Researcher: How does a binder grip a helical surface where greasy and aromatic side chains lie among charged ones? It has to cover the former without burying the latter unpaired. Our target is carboxymuconolactone decarboxylase from Anaeromyxobacter.

Target sequence: MSQKKLPENFLRFTKTHPEIYAAFEELGRRLHESGPLSERERRLVKLGIAVGLGTEGGVHSAVRFATAGGCSREDLAHVVRLAITTIGWPSALAAMSWVDDLAGEEE

Starting 94-residue minibinder: SKMSLEELKKKIKEAKDNPEEKVKAKVELIEKAIEIKEKDEEALIEILEILAENFKFPPDNEFEGMIFEDIFKILKNKFGRSKKELEAILKKSQ

Folding the sequences together gives this model.
Amino acid sequence: MSQKKLPENFLRFTKTHPEIYAAFEELGRRLHESGPLSERERRLVKLGIAVGLGTEGGVHSAVRFATAGGCSREDLAHVVRLAITTIGWPSALAAMSWVDDLAGEEE
Amino acid sequence: SKMSLEELKKKIKEAKDNPEEKVKAKVELIEKAIEIKEKDEEALIEILEILAENFKFPPDNEFEGMIFEDIFKILKNKFGRSKKELEAILKKSQ
């Protein structure tokens, strides 16, 4: 599946149904505010979920989100290592490469 | 997008209490950035500044994140913007 077509489909949906997307954004905001986890903890949890889903775009997005919140590369690497016993070594190594695509650029 | 950046800024200000209209304005800004791409560095930077000042940035969803990643890559790879300069844009939003 072409990665280039996903932004166009997303924009078409959001333009056609802005009320649905606004509701989706409000849900996200309420979920982030609904419990005791710190912003740092939530950003790392979101990375763990993305790692579990196993999509390059999802992990890239979660890494940008976590890094903007001050999470270090080692924080992100630890999240990926925790996934090994759940998603297996090959999937976790793929996720680590996606983390390093963004967090490794500072070197 | 058919609207100018000044018209879109005004639309966002007028839509501050209307989430549906804010989404429409955000989509128009993103579409304008995609149309511009490698054609106008200054316009791309202005669009990113408007998005960062008025919306959650970086976004907490994969699809918007992919779009912003593409824009940042253009600014870095085609126009030579440093990481420090791009981070300054992010700082304005917070």

Modeller: Every structure and outcome here is computed, and none reflects a measured affinity. Replacements are always in the binder, and each trial is compared with the template, the best design so far.

Researcher: What does the first trial do, with p.Val23Ile, p.Asp60Trp and p.Asn61Tyr?

Modeller: Predicted binding is weaker. Ile23 keeps valine's contacts, and Tyr61 reaches the target's aromatic Phe10, Tyr21 and Phe24. However, the hydrogen bonds from Asp60 to target His32 and from Asn61 to target Tyr21 disappear. Added bulk may not repay those lost polar partners.

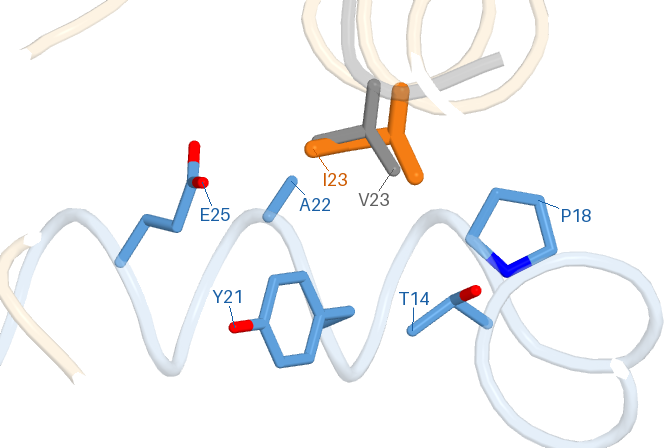
The p.Val23Ile site near target Pro18, Tyr21 and Ala22, with the old side chain gray, the new one orange and target residues blue. Each close-up shows one of several predicted models, with close polar atoms joined by dashes; some don't hold up in repeat predictions, and the text doesn't count them.

Researcher: What about p.Phe79Tyr, p.Lys83Tyr and p.Lys91Ile?

Modeller: Predicted binding is about the same, so the template stays. Residue 83, in helix 5, leaves target Glu106 to lie against Arg64 and Leu102. Positions 79 and 91 make no lasting contact before or after.

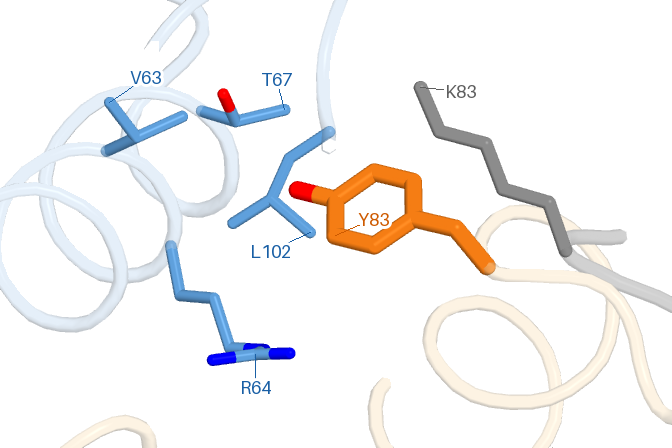
The p.Lys83Tyr site beside target Arg64 and Leu102.

Researcher: And p.Glu20Asp, p.Phe63Ile and p.Ile67Leu?

Modeller: These make predicted binding much weaker, leaving no reliable placement. In the template, Glu20 touches target Pro18 and Glu19, while Phe63 and Ile67 in helix 4 cover target Leu6, Pro7, Phe10 and Leu11. That greasy patch may need particular shapes, though no replacement is tested alone.

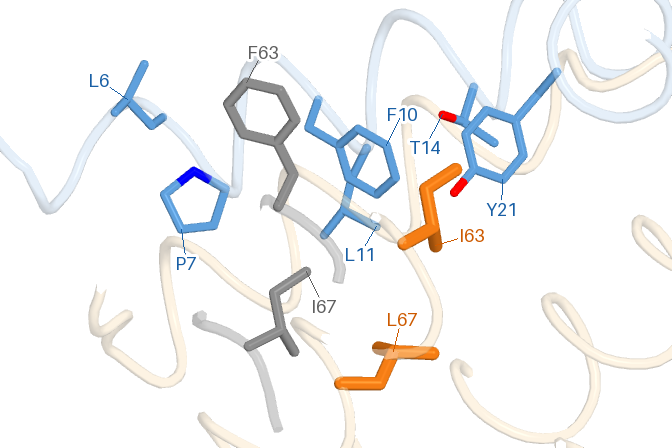
The p.Ile67Leu and p.Phe63Ile sites, overlaid on the earlier pose near target Leu6, Pro7, Phe10 and Leu11.

Researcher: How do p.Ile30Leu, p.Pro58Met and p.Met66Ile fare?

Modeller: They leave predicted binding essentially unchanged. Leu30 still meets target Leu11, and residue 66 moves from target Leu6 to Pro7. Met58 gives up proline's contacts with target Arg64 and Ala68, without an evident net cost.

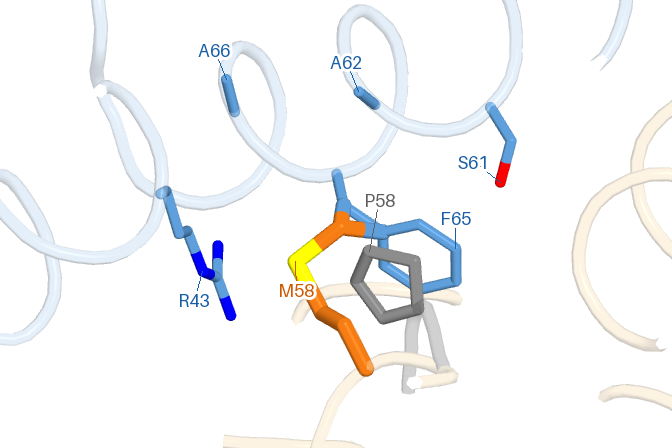
The p.Pro58Met site with target Arg43, Ser61 and Phe65.

Researcher: Take p.Lys26Gly, p.Val27Ala and p.Ile67Met.

Modeller: Predicted binding is far weaker, and the complex cannot be modelled with confidence. The set removes Lys26's salt bridge to target Glu25, shrinks the valine resting against target Thr14 and Lys15, and alters Ile67. Glycine may also destabilize helix 2.

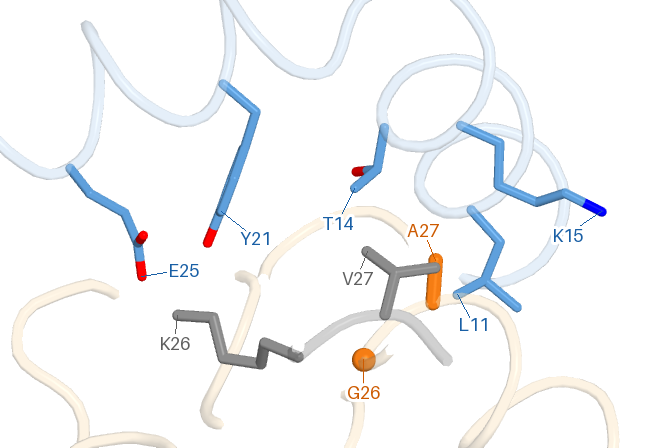
The p.Val27Ala and p.Lys26Gly sites facing target Thr14, Lys15 and Glu25.

Researcher: What follows from p.Val27Gln, p.Lys76His and p.Lys83His?

Modeller: There is little change in predicted binding. Gln27 loses target Lys15 but hydrogen-bonds to Thr14, suggesting that this position tolerates a polar group with a partner. His83 touches target Leu102 instead of Glu106, and position 76 stays out of the interface.

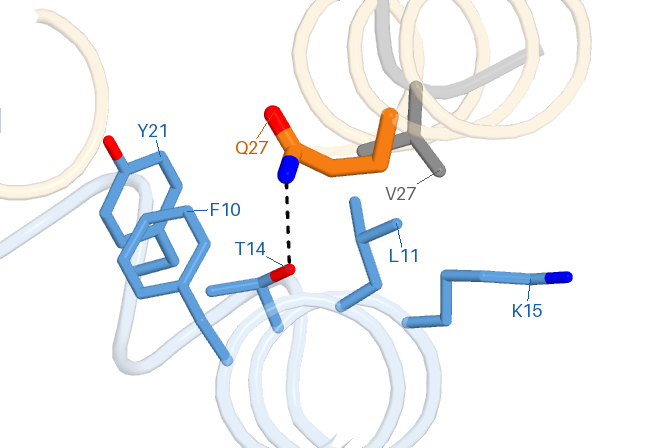
The p.Val27Gln site near target Thr14 and Lys15.

Researcher: And p.Lys83Tyr, p.Ile89Leu and p.Lys91Ile together?

Modeller: Predicted binding is stronger, and this becomes the template. Tyr83 trades target Glu106 for His60 and Leu102, plausible partners for a ring, while binder Phe63 gains target Phe24. Neither Leu89 nor Ile91 makes steady contact. Since Tyr83 and Ile91 brought no gain alongside Tyr79, the tyrosine at 83 cannot simply take the credit.

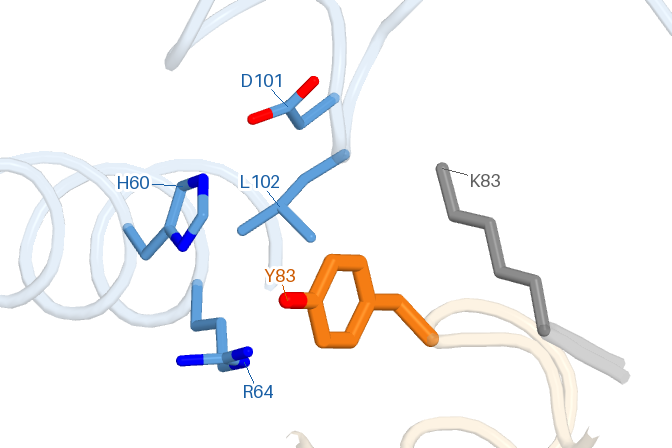
The p.Lys83Tyr site beside target His60 and Leu102.

Researcher: From there, what about p.Val27Trp, p.Lys56Phe and p.Met66Ile?

Modeller: The predictions show weaker binding. Trp27 spreads over target Phe10, Leu11, Thr14 and Tyr21, Phe56 meets target Phe65, and Ile66 reaches target Leu6 and Thr55. Yet binder Glu69 loses target His60 and its salt bridge to Arg64, which may outweigh the added hydrophobic contact.

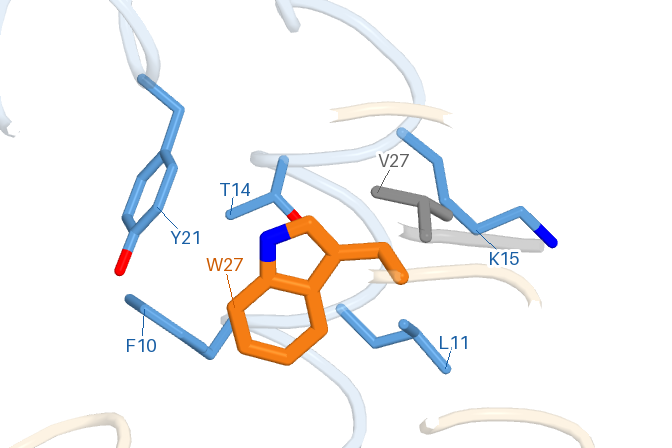
The p.Val27Trp site among target Phe10, Leu11, Thr14 and Tyr21.

Researcher: Suppose we take p.Glu20Pro, p.Asp60Asn and p.Tyr83Phe.

Modeller: Predicted binding becomes much weaker, with no dependable pose. In the template, Glu20 touches target Glu19, Asp60 lies against target His32 and Phe65, and Tyr83 against target His60 and Leu102. The lost charges, the lost hydroxyl or proline's rigidity could each contribute.

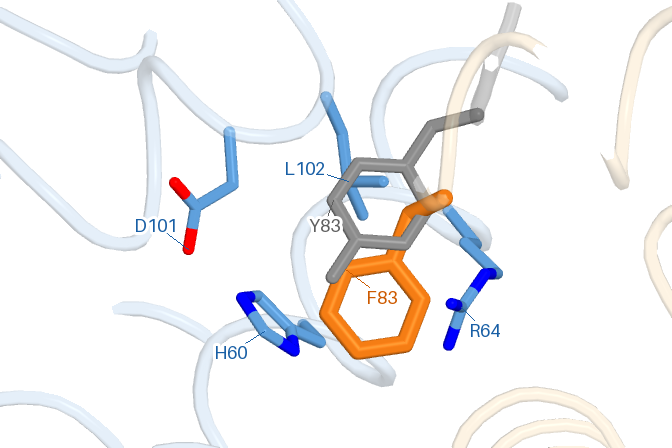
The p.Tyr83Phe site near target His60 and Leu102.

Researcher: What happens with p.Glu38Arg, p.Phe57Trp and p.Lys84Glu?

Modeller: Far weaker binding is predicted, and placement is uncertain. Glu38 has no steady partner, but the larger ring at 57 could disturb phenylalanine's fit against target Arg64. Lys84 only grazes the target's acidic tail around Glu106, where glutamate might be repelled.

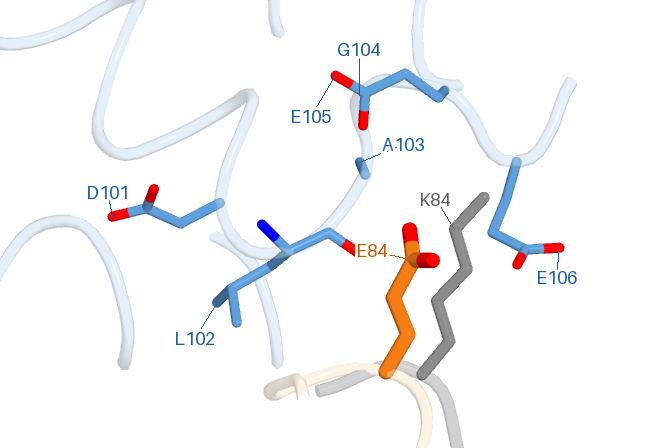
The p.Lys84Glu site near target Leu102, Glu105 and Glu106.

Researcher: And p.Ile36Val, p.Glu49Lys and p.Phe79Tyr?

Modeller: Predicted binding is stronger, so all three enter the template. None touches the target steadily, before or after. Elsewhere, binder Glu64 and Ile67 regain target Phe10 and Pro7, while binder Glu87 loses its salt bridge to target Arg64. The contacts offer no clear explanation.

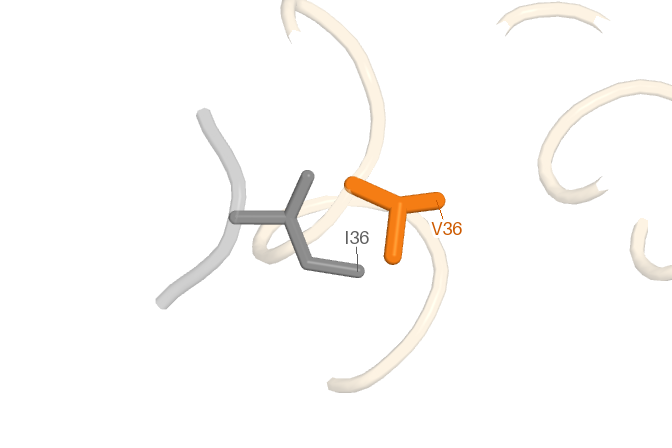
The p.Ile36Val site, with no target residue close enough to draw.

Researcher: How about p.Pro58Glu, p.Phe63Leu and p.Gly65Pro?

Modeller: Predicted binding is much weaker, and the binder shifts. Residue 58 leaves target Arg64 and Ala68 for Arg29 and His32. Leu63 loses the ring's contacts with target Phe10 and Phe24. Pro65 meets target Ser61 but may strain helix 4.

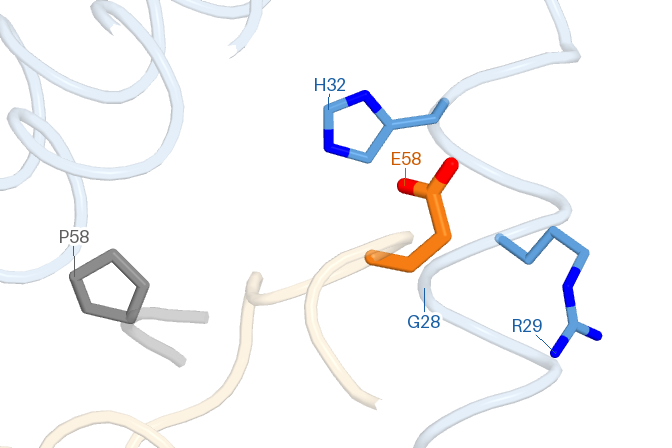
The p.Pro58Glu site near target Arg29 and His32.

Researcher: What do p.Pro19Ala, p.Lys56Met and p.Asp60Tyr give?

Modeller: They give far weaker predicted binding and no trustworthy arrangement. In the template, Pro19 only brushes target Ala22 and Lys56 rests against target Phe65. Asp60 hydrogen-bonds to target His32 and pairs with Lys46. Tyrosine cannot supply that charge, making it a plausible cause.

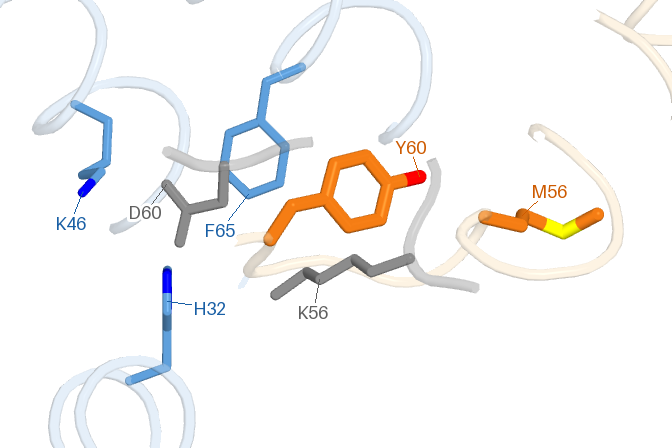
The p.Asp60Tyr and p.Lys56Met sites, overlaid on the earlier pose near target His32, Lys46 and Phe65.

Researcher: Consider p.Lys56Arg, p.Glu69Phe and p.Glu87Asp.

Modeller: Weaker binding is predicted. Phe69 still touches target His60 but loses both the hydrogen bond to it and the salt bridge to Arg64. The shorter Asp87 loses hydrogen bonds to target Thr67 and the Ala68 backbone. Arg56 keeps target Phe65 but sits near the like-charged Arg43. This region seems to favor acids with enough reach.

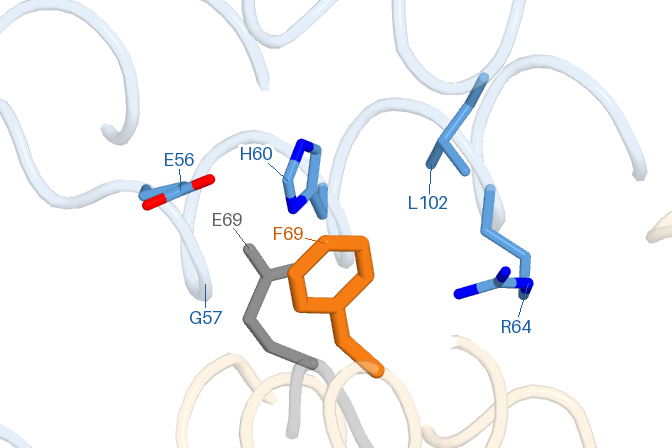
The p.Glu69Phe site beside target Glu56, His60 and Arg64.

Researcher: What about p.Ile30Leu, p.Met66Ala and p.Ser82Tyr?

Modeller: With these, predicted binding is stronger, and they join the template. Leu30 and Ala66 keep target Leu11 and Leu6 respectively, and residue 82 still only skims the target's tail. The backbone of binder Gly65 gains a hydrogen bond to target Ser61. Perhaps the smaller neighbor lets helix 4 settle closer, though that effect is not isolated.

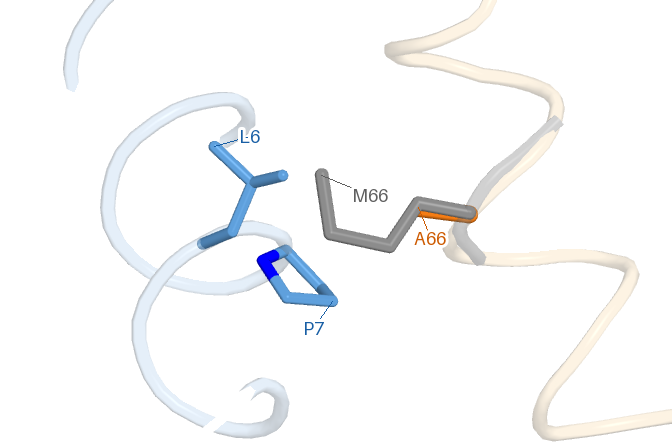
The p.Met66Ala site near target Leu6 and Pro7.

Researcher: And p.Glu20Arg, p.Glu28Tyr and p.Pro58Trp?

Modeller: Predicted binding turns much weaker as the pose moves. Residue 20 slides from target Glu19 to Pro18, and residue 28 loses its faint contact with target Lys15. Trp58 sits by target Arg29 and His32 instead of Arg64 and Ala68, while binder Lys56 and Asp60 leave target Phe65. The loop may not accommodate such a ring.

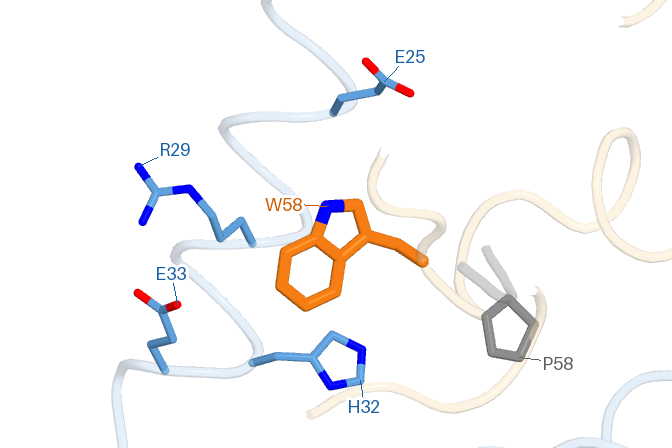
The p.Pro58Trp site near target Arg29 and His32.

Researcher: How do p.Pro58Glu, p.Asp60Phe and p.Ile91Tyr compare?

Modeller: The result is far weaker predicted binding in a displaced pose. Glu58 bonds to target His32 and Arg43, while Phe60 abandons target His32, Lys46 and Phe65 for Gly58 and Ser61. Residue 91 moves from target Ala68 to Arg64 and Phe65. Relocating the loop's acid apparently does not substitute for the original arrangement.

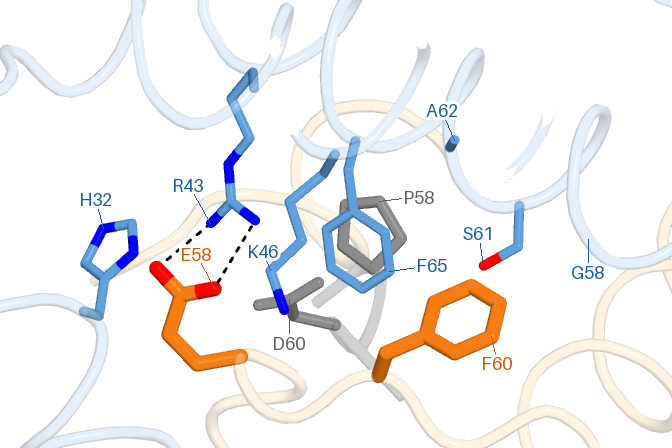
The p.Asp60Phe and p.Pro58Glu sites among target His32, Arg43, Lys46 and Ser61.

Researcher: Which design is best overall?

Modeller: The template carrying p.Ile30Leu, p.Ile36Val, p.Glu49Lys, p.Met66Ala, p.Phe79Tyr, p.Ser82Tyr, p.Lys83Tyr, p.Ile89Leu and p.Lys91Ile. Its predicted binding is far stronger than the starting design's, and its interface is modelled with confidence.

Final sequence: SKMSLEELKKKIKEAKDNPEEKVKAKVELLEKAIEVKEKDEEALIEILKILAENFKFPPDNEFEGAIFEDIFKILKNKYGRYYKELEALLIKSQ

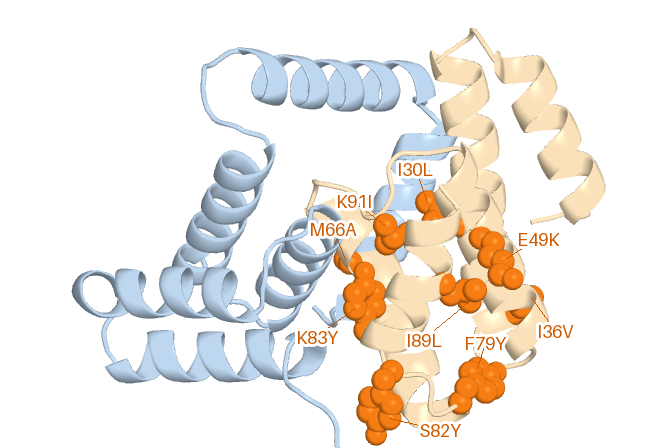
The final complex, with the target pale blue, the binder pale orange and side chains that differ from the start as orange spheres.

Researcher: So what does this target want?

Modeller: The predictions favor hydrophobic cover with well-placed polar partners, although replacements came in groups and individual roles remain inferences. Binder Val23, Val27, Leu30 and Ile67 supply modest aliphatic side chains along the target's stretch from Pro7 to Ala22. Phe63 supplies a ring for target Phe10 and Phe24, alanine suffices at 66, and Tyr83 lies against target Arg64 and Leu102.

Around these, the predictions favor binder Asp60 for target His32 and Lys46, Glu69 for target His60 and Arg64, and Glu87 for target Thr67. Binder Asn61 hydrogen-bonds to target Tyr21, and Lys26 pairs with target Glu25.

They disfavor sets that trade Asp60 or Glu69 for aromatics, shrink Phe63, replace Glu20, or put glutamate or tryptophan at 58. Extra hydrophobic contact is a poor bargain in these models when it costs the hydrogen bonds and salt bridges around it.